Substitutions in an antibody Fv directed at Legionella FliJ

The target was the flagellar protein FliJ from Legionella: MNQSLNALMTKLAWQRNELHTHLHAVDNESIKVKQQLEEIEQQVNQSSTRSSTEINPELEISRLNFITLLQQQKEELMGALKNHQALESKLKDKLQRVMTEIRMLEKYLDREQHSQRKQQEKVQEQHLEEWVIQRRNTYEDQ

The starting design was an antibody Fv: VH: QVQLVQSGAEVKKPGASVKVSCKAFGYTFTSHNIHWVRQAPGQGLEWVGWIRPDNGETNYAQKFQGRVTMTRDTSISTAYMELSRLRSDDTAVYYCARQPGNFYSLDIWGQGTMVTVSS VL: DIQMTQSPSSVSASVGDRVTIACRASESVDIFLNWYQQRPGKAPQLLIYAAGLLQSGVPSRFSGSGSGTDFTLTINSLQPEDFATYYCQQSRFEPWTFGGGTKLEIK

Folding the sequences together gives this model.
Amino acid sequence: MNQSLNALMTKLAWQRNELHTHLHAVDNESIKVKQQLEEIEQQVNQSSTRSSTEINPELEISRLNFITLLQQQKEELMGALKNHQALESKLKDKLQRVMTEIRMLEKYLDREQHSQRKQQEKVQEQHLEEWVIQRRNTYEDQ
Amino acid sequence: QVQLVQSGAEVKKPGASVKVSCKAFGYTFTSHNIHWVRQAPGQGLEWVGWIRPDNGETNYAQKFQGRVTMTRDTSISTAYMELSRLRSDDTAVYYCARQPGNFYSLDIWGQGTMVTVSS
Amino acid sequence: DIQMTQSPSSVSASVGDRVTIACRASESVDIFLNWYQQRPGKAPQLLIYAAGLLQSGVPSRFSGSGSGTDFTLTINSLQPEDFATYYCQQSRFEPWTFGGGTKLEIK
């Protein structure tokens, strides 16, 4: 009975640790992608606001092509970030479920242990009480 | 564009070695593990292993341990897989594929390299 | 090694149909199950990761479900470009292993 529940607790703890490891790794990757997105945003802003008077069409075409490339890169990184965030959310949800199971099992085991201790205390009190009564009866018959 | 471009088809005799290259474009090569997966003609997919490009760490399927070597050259964003002591049942298309950070999946695949082992 | 069993091995369907492909792992792979599409003569492409998360750029008619040992890929309202071979793949334990594939053919 308790060996079965202890095995379940061990399995849940291992699962929690596995999910924690994965979640930490995904968080680190999300930070990297967010930094890359910030860098691209700065490049887009610089390229969009620099030349307002341009007499060289080849330079203006080159600028517009560069901005188009940056927008494509931004879209790819936003897709990657969306994937990271979806995985993070799923891992967090699963971790919360595992943690809830652990807490419920801990409460059950605590109640069982408390109940058993109270029963043992009652039995010991009854044995002591019986011993006192027997000793008193023997003494008085005398 | 994010892509992986592999070296061309190879024809080898049994007992020889083959080295397939996989060049990465459009992303930071050292930020993503590169996996190798093969597919025999008309068959399914079989995982060979991975290399971590930032430090060169590798892990191979036990079936290939001792025969496969994965390396990389970070200066040219290229991963390599070398398979030695080739047998006829090594005839397959060999794919390189990128692991997207800490996702346990393969999001970008090379076009494949056909390796034919025949007498 | 974890064996991945796909069923059916082939299916014939019409444009607009709903198709369901099953994948079973010999041991629990939790949520670490991916689905790939491979068109004839092309490299595989990632469709679904972590059992049910849709890869960026993949149409919403694709969906995945399952956890543990039993997984399902569903394609709602088939399009002509969906006729391909589909593979499940577990990534919880090395070696990573793939299902045998399911070939989806036009009726």

All structures and binding outcomes described here came from a structure prediction model, and none was measured. Numbering runs sequentially along each chain. Binder residues carry the prefix VH or VL, and residues without a prefix belong to FliJ.

The site spanned two helical stretches of FliJ, one bearing the acidic Glu18 and Glu29, the other the basic Lys90 and Lys94. In the starting complex, CDR-H3 reached both, touching His22, Ala25 and Glu29 on the first and Asn83, His84 and Leu87 on the second. CDR-L2 lay against Ala86, Leu87 and Lys90, CDR-L1 met His22 and the lysines, and CDR-L3 reached Trp14 and Glu18. Each step was made from, and compared with, the best design so far, called the template.

1. VH Phe103→Gln in CDR-H3 was combined with VL Gly52→Arg in CDR-L2. The phenylalanine had rested against Asn83, His84 and Leu87, while the glycine only grazed Lys90. Predicted affinity decreased, and the starting design remained the template. The variant could not be placed reliably on FliJ. Loss of aromatic packing and a positive charge near Lys90 were both plausible causes, but their effects could not be separated.

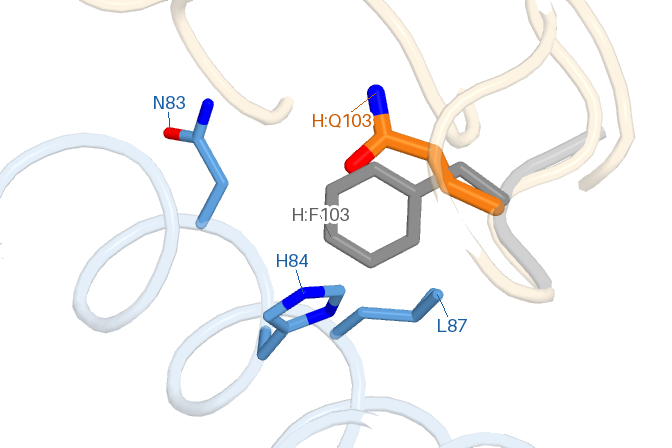
VH Phe103→Gln is overlaid on the template's pose near Asn83, His84 and Leu87, with the old side chain in gray, the new one in orange and target residues in blue. Only one of the repeated predictions is pictured each time, with dashes for its possible hydrogen bonds; a bond that most other predictions lack is treated as absent in the text.

2. The substitution VH Asn102→Ser shortened a CDR-H3 side chain that had lain against Ala25 and Glu29. The calculation strongly favored it, and the variant became the template. The serine's backbone formed hydrogen bonds with His22 and Glu29, and its hydroxyl also bonded to Glu29. A small polar residue probably let the loop settle against the helix, outweighing the loss of the VH Tyr104 hydrogen bond to His22 and the VL Arg92 contact with Trp14.

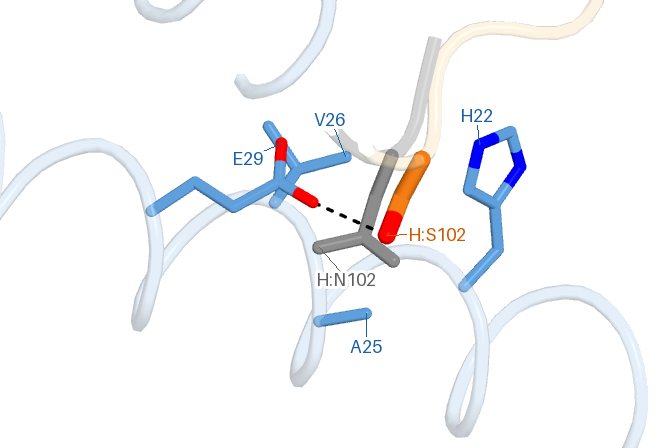
VH Asn102→Ser is shown with His22, Ala25, Val26 and Glu29 of FliJ.

3. In CDR-H3, VH Gly101→Ala and VH Phe103→Ala were made together. The glycine had brushed Glu29, and the phenylalanine had covered Asn83, His84 and Leu87. The pair was computed to be unfavorable and was dropped. VH Ala101 pressed on Glu29, whereas VH Ala103 scarcely reached Leu87. Between them, VH Ser102 exchanged its hydrogen bonds to His22 and Glu29 for one to His84. Either the missing ring or the disturbed serine could have been responsible.

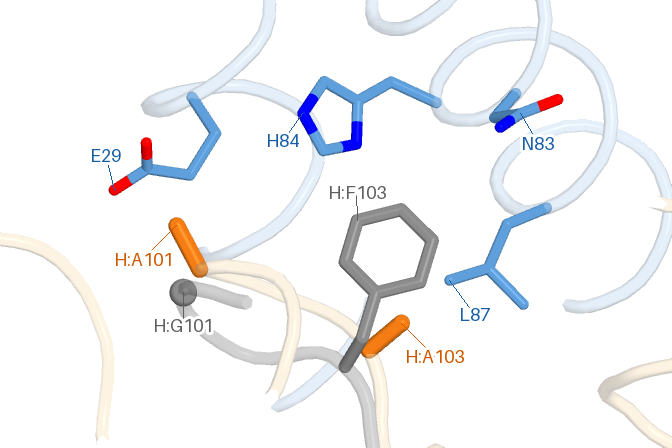
VH Gly101→Ala and VH Phe103→Ala appear beside Glu29, Asn83, His84 and Leu87.

4. VL Phe93→Asp placed a charge at a CDR-L3 position that had no persistent contact with FliJ. By the model, this variant was much less likely to bind, and the template was kept. No dependable pose emerged, and the contacts did not explain the result.

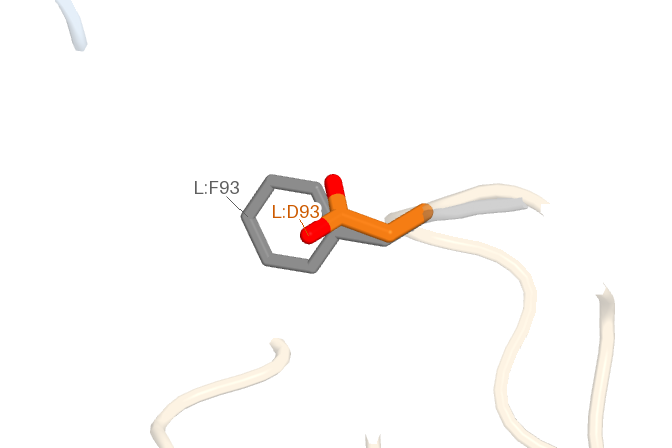
VL Phe93→Asp is overlaid on the template's pose, with no target residue near enough to be drawn.

5. In CDR-L1, VL Phe32→Asp replaced a ring that had leaned on His22. Predicted affinity decreased sharply, so the substitution was set aside. The model found no convincing arrangement of the complex. In this template's pose, aspartate would presumably have given up the histidine packing while bringing a negative charge toward Glu18.

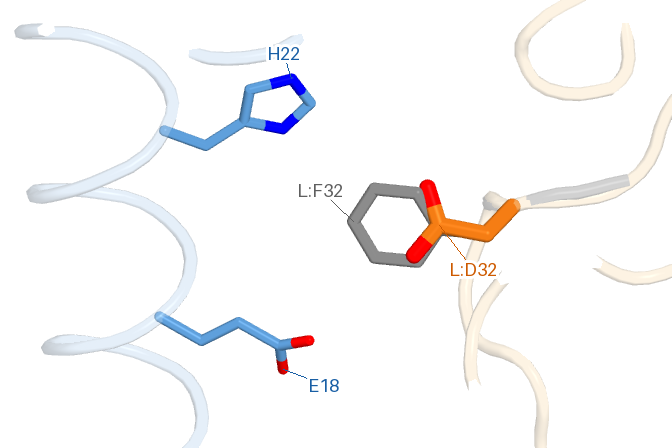
VL Phe32→Asp is superimposed on the template's pose beside Glu18 and His22.

6. VH Gly101→Leu added a branched hydrophobic side chain where the glycine had made only glancing contact with Glu29. The calculation disfavored it, and the template stood. The Fv took a different pose, with the leucine against Val44 and Ser48 and its backbone hydrogen bonded to that of Thr49. The move suggested that the original site had little room for a side chain here, or that the loop needed the flexibility of glycine.

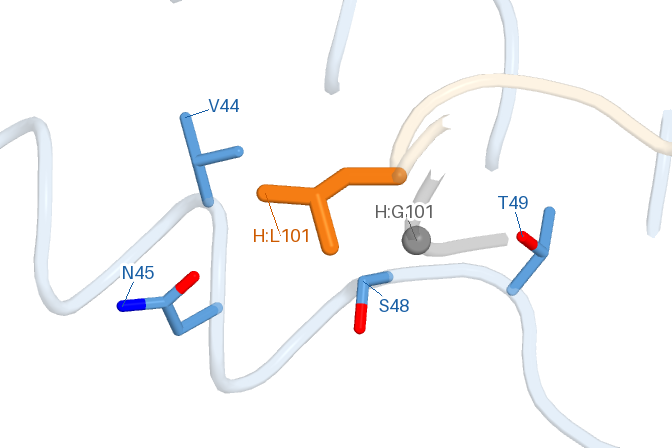
VH Gly101→Leu is shown near Val44, Asn45, Ser48 and Thr49, with the template laid onto the new pose.

7. VL Leu53→Phe enlarged a CDR-L2 residue that had nestled among Ala86, Leu87 and Lys90. The model rated the variant less likely to bind, and leucine was retained. The phenylalanine lay against Leu64 and Thr68 in another pose. A rigid ring may have fitted the original patch less well than the aliphatic leucine, although both are hydrophobic.

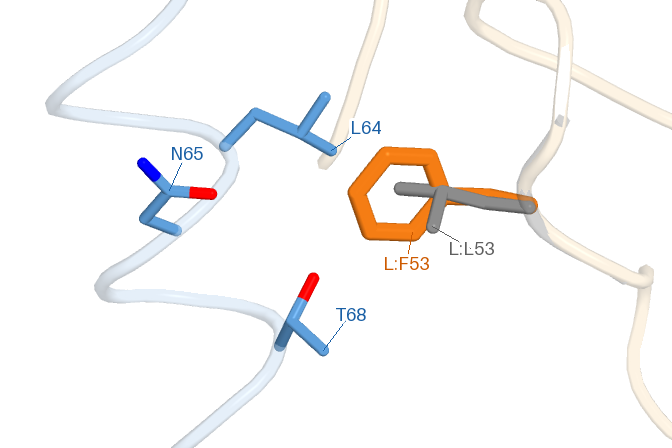
VL Leu53→Phe appears with Leu64, Asn65 and Thr68, the template being overlaid on the new pose.

8. With VH Gly101→Gln, a long polar side chain replaced the glycine at the edge of Glu29. This substitution was computed to be unfavorable and was not kept. The Fv again moved, and the glutamine contacted Val44 and Ser48, with hydrogen bonds from its side chain to Asn45 and from its backbone to Thr49. Since leucine and glutamine behaved alike, size or backbone freedom seemed to matter more than polarity.

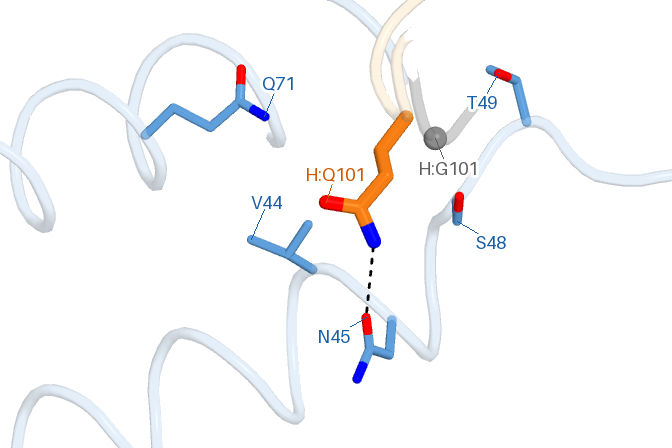
VH Gly101→Gln is drawn with Val44, Asn45, Ser48, Thr49 and Gln71, with the template laid onto the new pose.

9. This step joined VL Gly52→Asp to VL Phe93→Asp. The glycine had just reached Lys90, and the phenylalanine had no lasting target contact. Predicted affinity increased, and both substitutions passed into the new template. VL Asp52 formed a salt bridge with Lys90, while VL Asp93 found no steady partner. In the framework, the backbone of VH Val2 gained a hydrogen bond to Glu76. Because VL Phe93→Asp alone had been strongly disfavored on the same template in step 4, the gain most likely came from VL Asp52 and its pairing with the lysine.

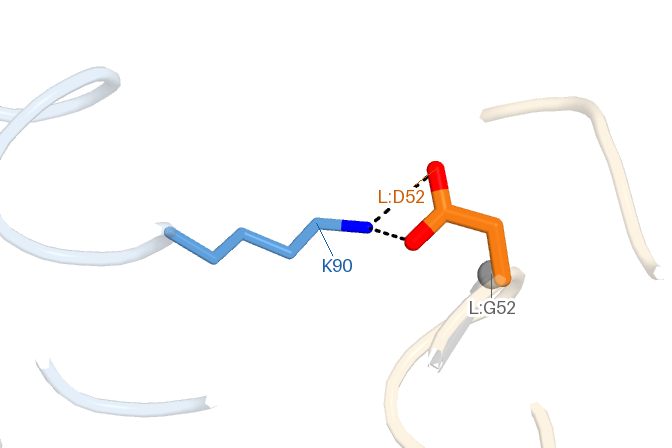
VL Gly52→Asp is shown with Lys90 of FliJ.

10. VH Gly101→Leu was paired with VH Ser102→Asn. The glycine had skimmed Glu29, and the serine had been hydrogen bonded to His22 and Glu29. The combination was strongly disfavored by the calculation and was discarded. No trustworthy pose was obtained. Enlarging adjacent residues may have kept CDR-H3 off the helix, though this step could not apportion the effect.

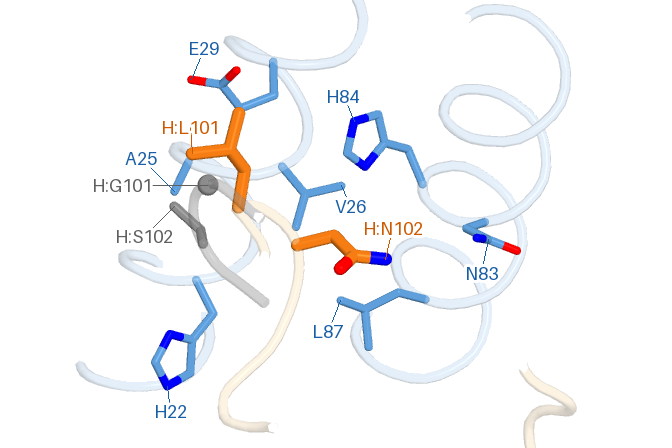
VH Gly101→Leu and VH Ser102→Asn are shown among His22, Ala25, Val26, Glu29, Asn83, His84 and Leu87.

11. VH Ser102→Asn was then made alone, restoring the starting residue in place of the serine bonded to His22 and Glu29. A large decrease in predicted affinity followed, and serine stayed. The asparagine held no steady contact with FliJ. Elsewhere, the backbone hydrogen bonds of VH Val2 to Glu76 and VL Ala50 to Lys90 were lost, and VL Asp30 came close to the similarly charged Glu18. Together with step 2, this suggested that the serine helped to seat the whole Fv.

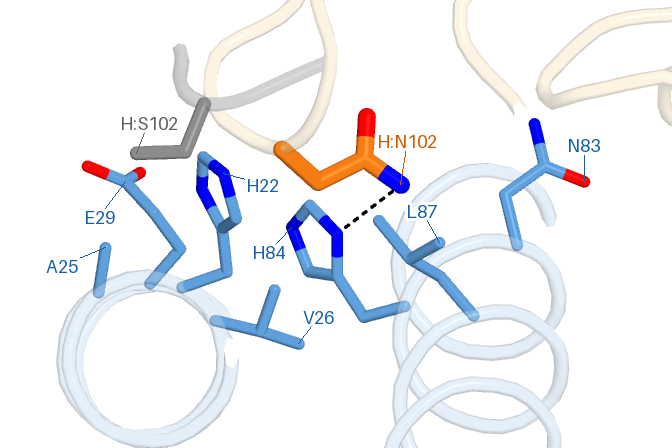
VH Ser102→Asn appears with His22, Ala25, Val26, Glu29, Asn83, His84 and Leu87.

12. VH Gly101→Leu was applied singly to the current template, in which the glycine still lightly touched Glu29. The variant was far less likely to bind, by the model, and was not carried forward. Its position on FliJ was too uncertain for contacts to be assigned. The result agreed with a need for a very small or flexible residue, which the added VL aspartates evidently did not relieve.

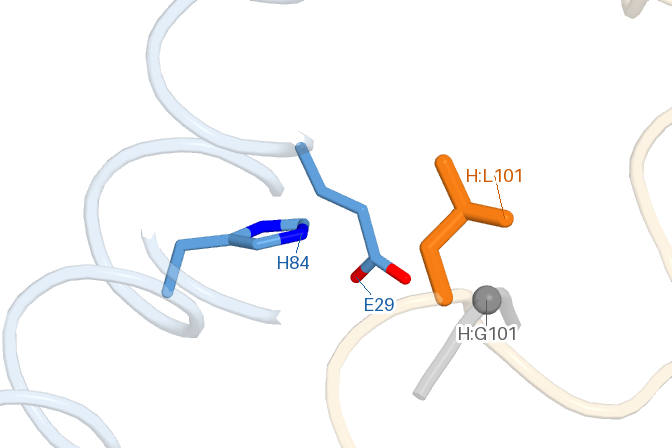
VH Gly101→Leu is overlaid on the template's pose near Glu29 and His84.

13. VL Phe32→Asp was combined with VL Arg92→Glu in CDR-L3. The ring had rested on His22, and the arginine had formed a salt bridge with Glu18. Predicted affinity was essentially unchanged, so the template was retained. The pose shifted, allowing both new carboxylates to pair with Lys94 and VL Glu92 to hydrogen bond to Gln15. VH Phe103 traded Asn83 for Leu91, and VH Ser102 lost its backbone bond to Glu29. The new charge pairs appeared roughly to repay what was given up.

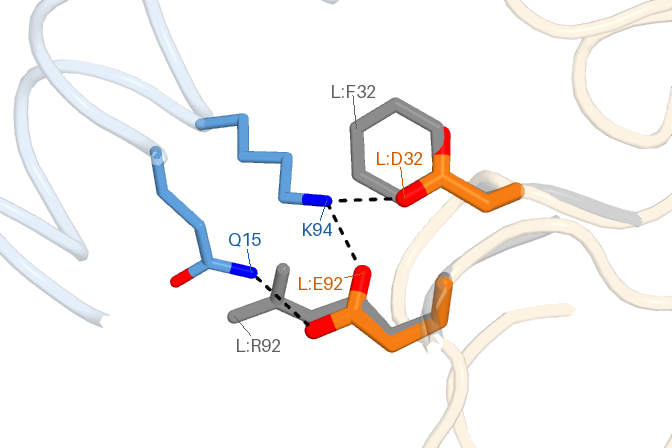
VL Phe32→Asp and VL Arg92→Glu are shown with Gln15 and Lys94, with the template laid onto the new pose.

14. On its own, VL Arg92→Glu reversed the charge of the residue that had paired with Glu18. It was computed to be unfavorable, and arginine was kept. In a shifted pose the glutamate bridged to Lys94, but VH Ser102 lost its backbone hydrogen bonds to His22 and Glu29. Comparison with step 13 implied that VL Asp32 helped in this setting, perhaps by reinforcing the pairing with Lys94, despite its computed cost in step 5.

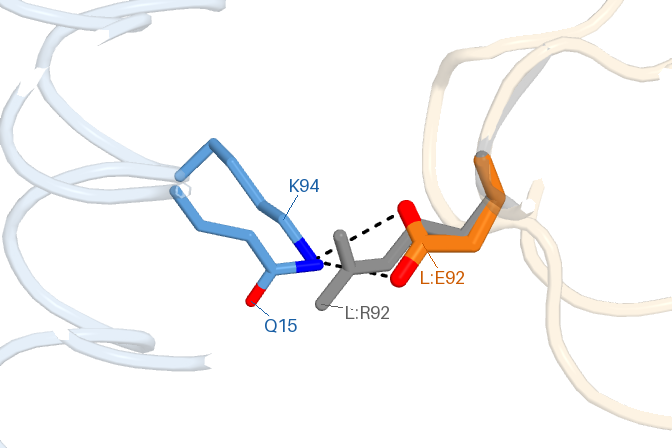
VL Arg92→Glu is drawn beside Gln15 and Lys94, the template being superimposed on the new pose.

15. VH Ser102→Arg put a long, positively charged side chain in place of the serine that bonded to His22 and Glu29. The calculation heavily disfavored it, leaving the template as it was. The model did not settle on a pose. Although arginine could in principle have paired with Glu29, its bulk probably prevented the close backbone approach that serine allowed.

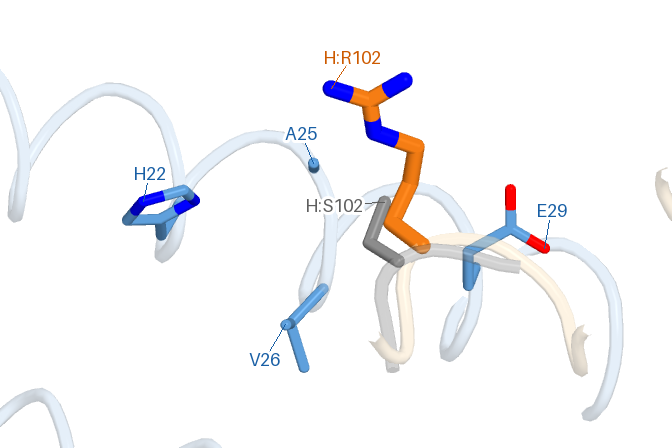
VH Ser102→Arg is shown with His22, Ala25, Val26 and Glu29.

16. VH Ser102→Asn was made together with VL Phe32→Asp. The serine had bonded to His22 and Glu29, and the phenylalanine had lain against His22. Predicted affinity decreased, and neither substitution was adopted. The asparagine kept a backbone hydrogen bond to His22, touched Glu29 and His84, and bonded to His84, while the aspartate had no stable contact. Loss of hydrogen bonding to Glu29 was a likely cause. The decrease was smaller than with asparagine alone, again suggesting that the effect of VL Asp32 depended on its background.

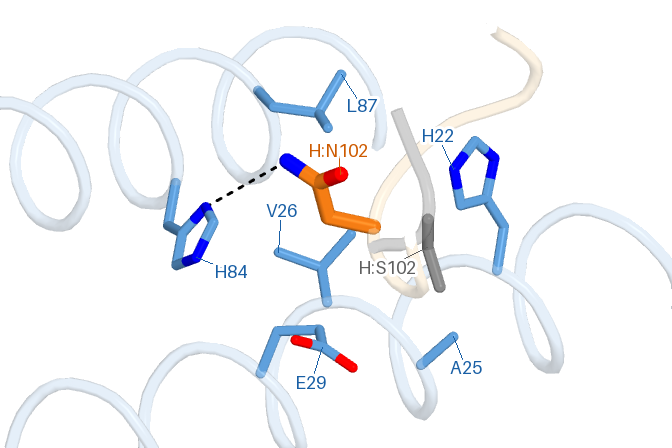
VH Ser102→Asn is drawn with His22, Ala25, Val26, Glu29, His84 and Leu87.

The best design overall was that of step 9, carrying VH Asn102→Ser, VL Gly52→Asp and VL Phe93→Asp. By the model it was much more likely to bind than the starting design, although its interface was predicted with only moderate confidence. Its sequence was: VH: QVQLVQSGAEVKKPGASVKVSCKAFGYTFTSHNIHWVRQAPGQGLEWVGWIRPDNGETNYAQKFQGRVTMTRDTSISTAYMELSRLRSDDTAVYYCARQPGSFYSLDIWGQGTMVTVSS VL: DIQMTQSPSSVSASVGDRVTIACRASESVDIFLNWYQQRPGKAPQLLIYAADLLQSGVPSRFSGSGSGTDFTLTINSLQPEDFATYYCQQSRDEPWTFGGGTKLEIK

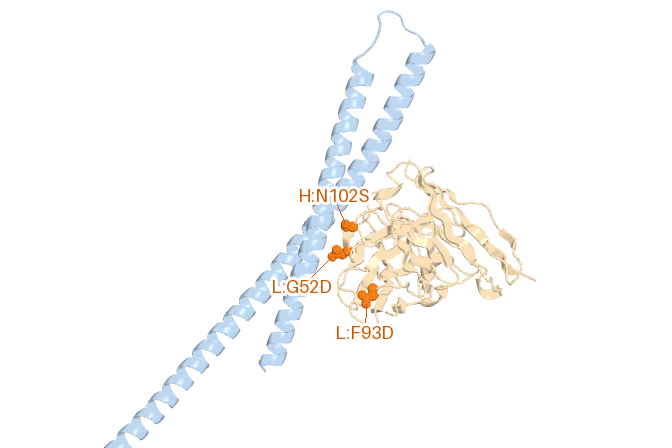
The whole final complex is shown with FliJ in pale blue, the Fv in pale orange and the side chains that differ from the start as orange spheres.

The predictions favored a binder that spanned both helical stretches with a compact CDR-H3. They preferred glycine at VH 101 and serine at VH 102, where it hydrogen bonded to His22 and Glu29. Phenylalanine at VH 103 covered Asn83, His84 and Leu87, though it was only ever replaced alongside another residue. In CDR-L2, the calculation favored aspartate at VL 52, facing Lys90, and leucine at VL 53, against Ala86, Leu87 and Lys90. VL Asp30 and VL Arg92 extended the charge pairing to Lys94 and Glu18, respectively, and VL Phe32 lay on His22. Acidic residues at both VL 32 and VL 92 offered a comparable alternative directed at Lys94, whereas VL Asp93 was carried along without evidence of a benefit of its own. The predictions argued against larger residues at VH 101 or VH 102, phenylalanine at VL 53, and an acidic substitution made singly at VL 32, VL 92 or VL 93.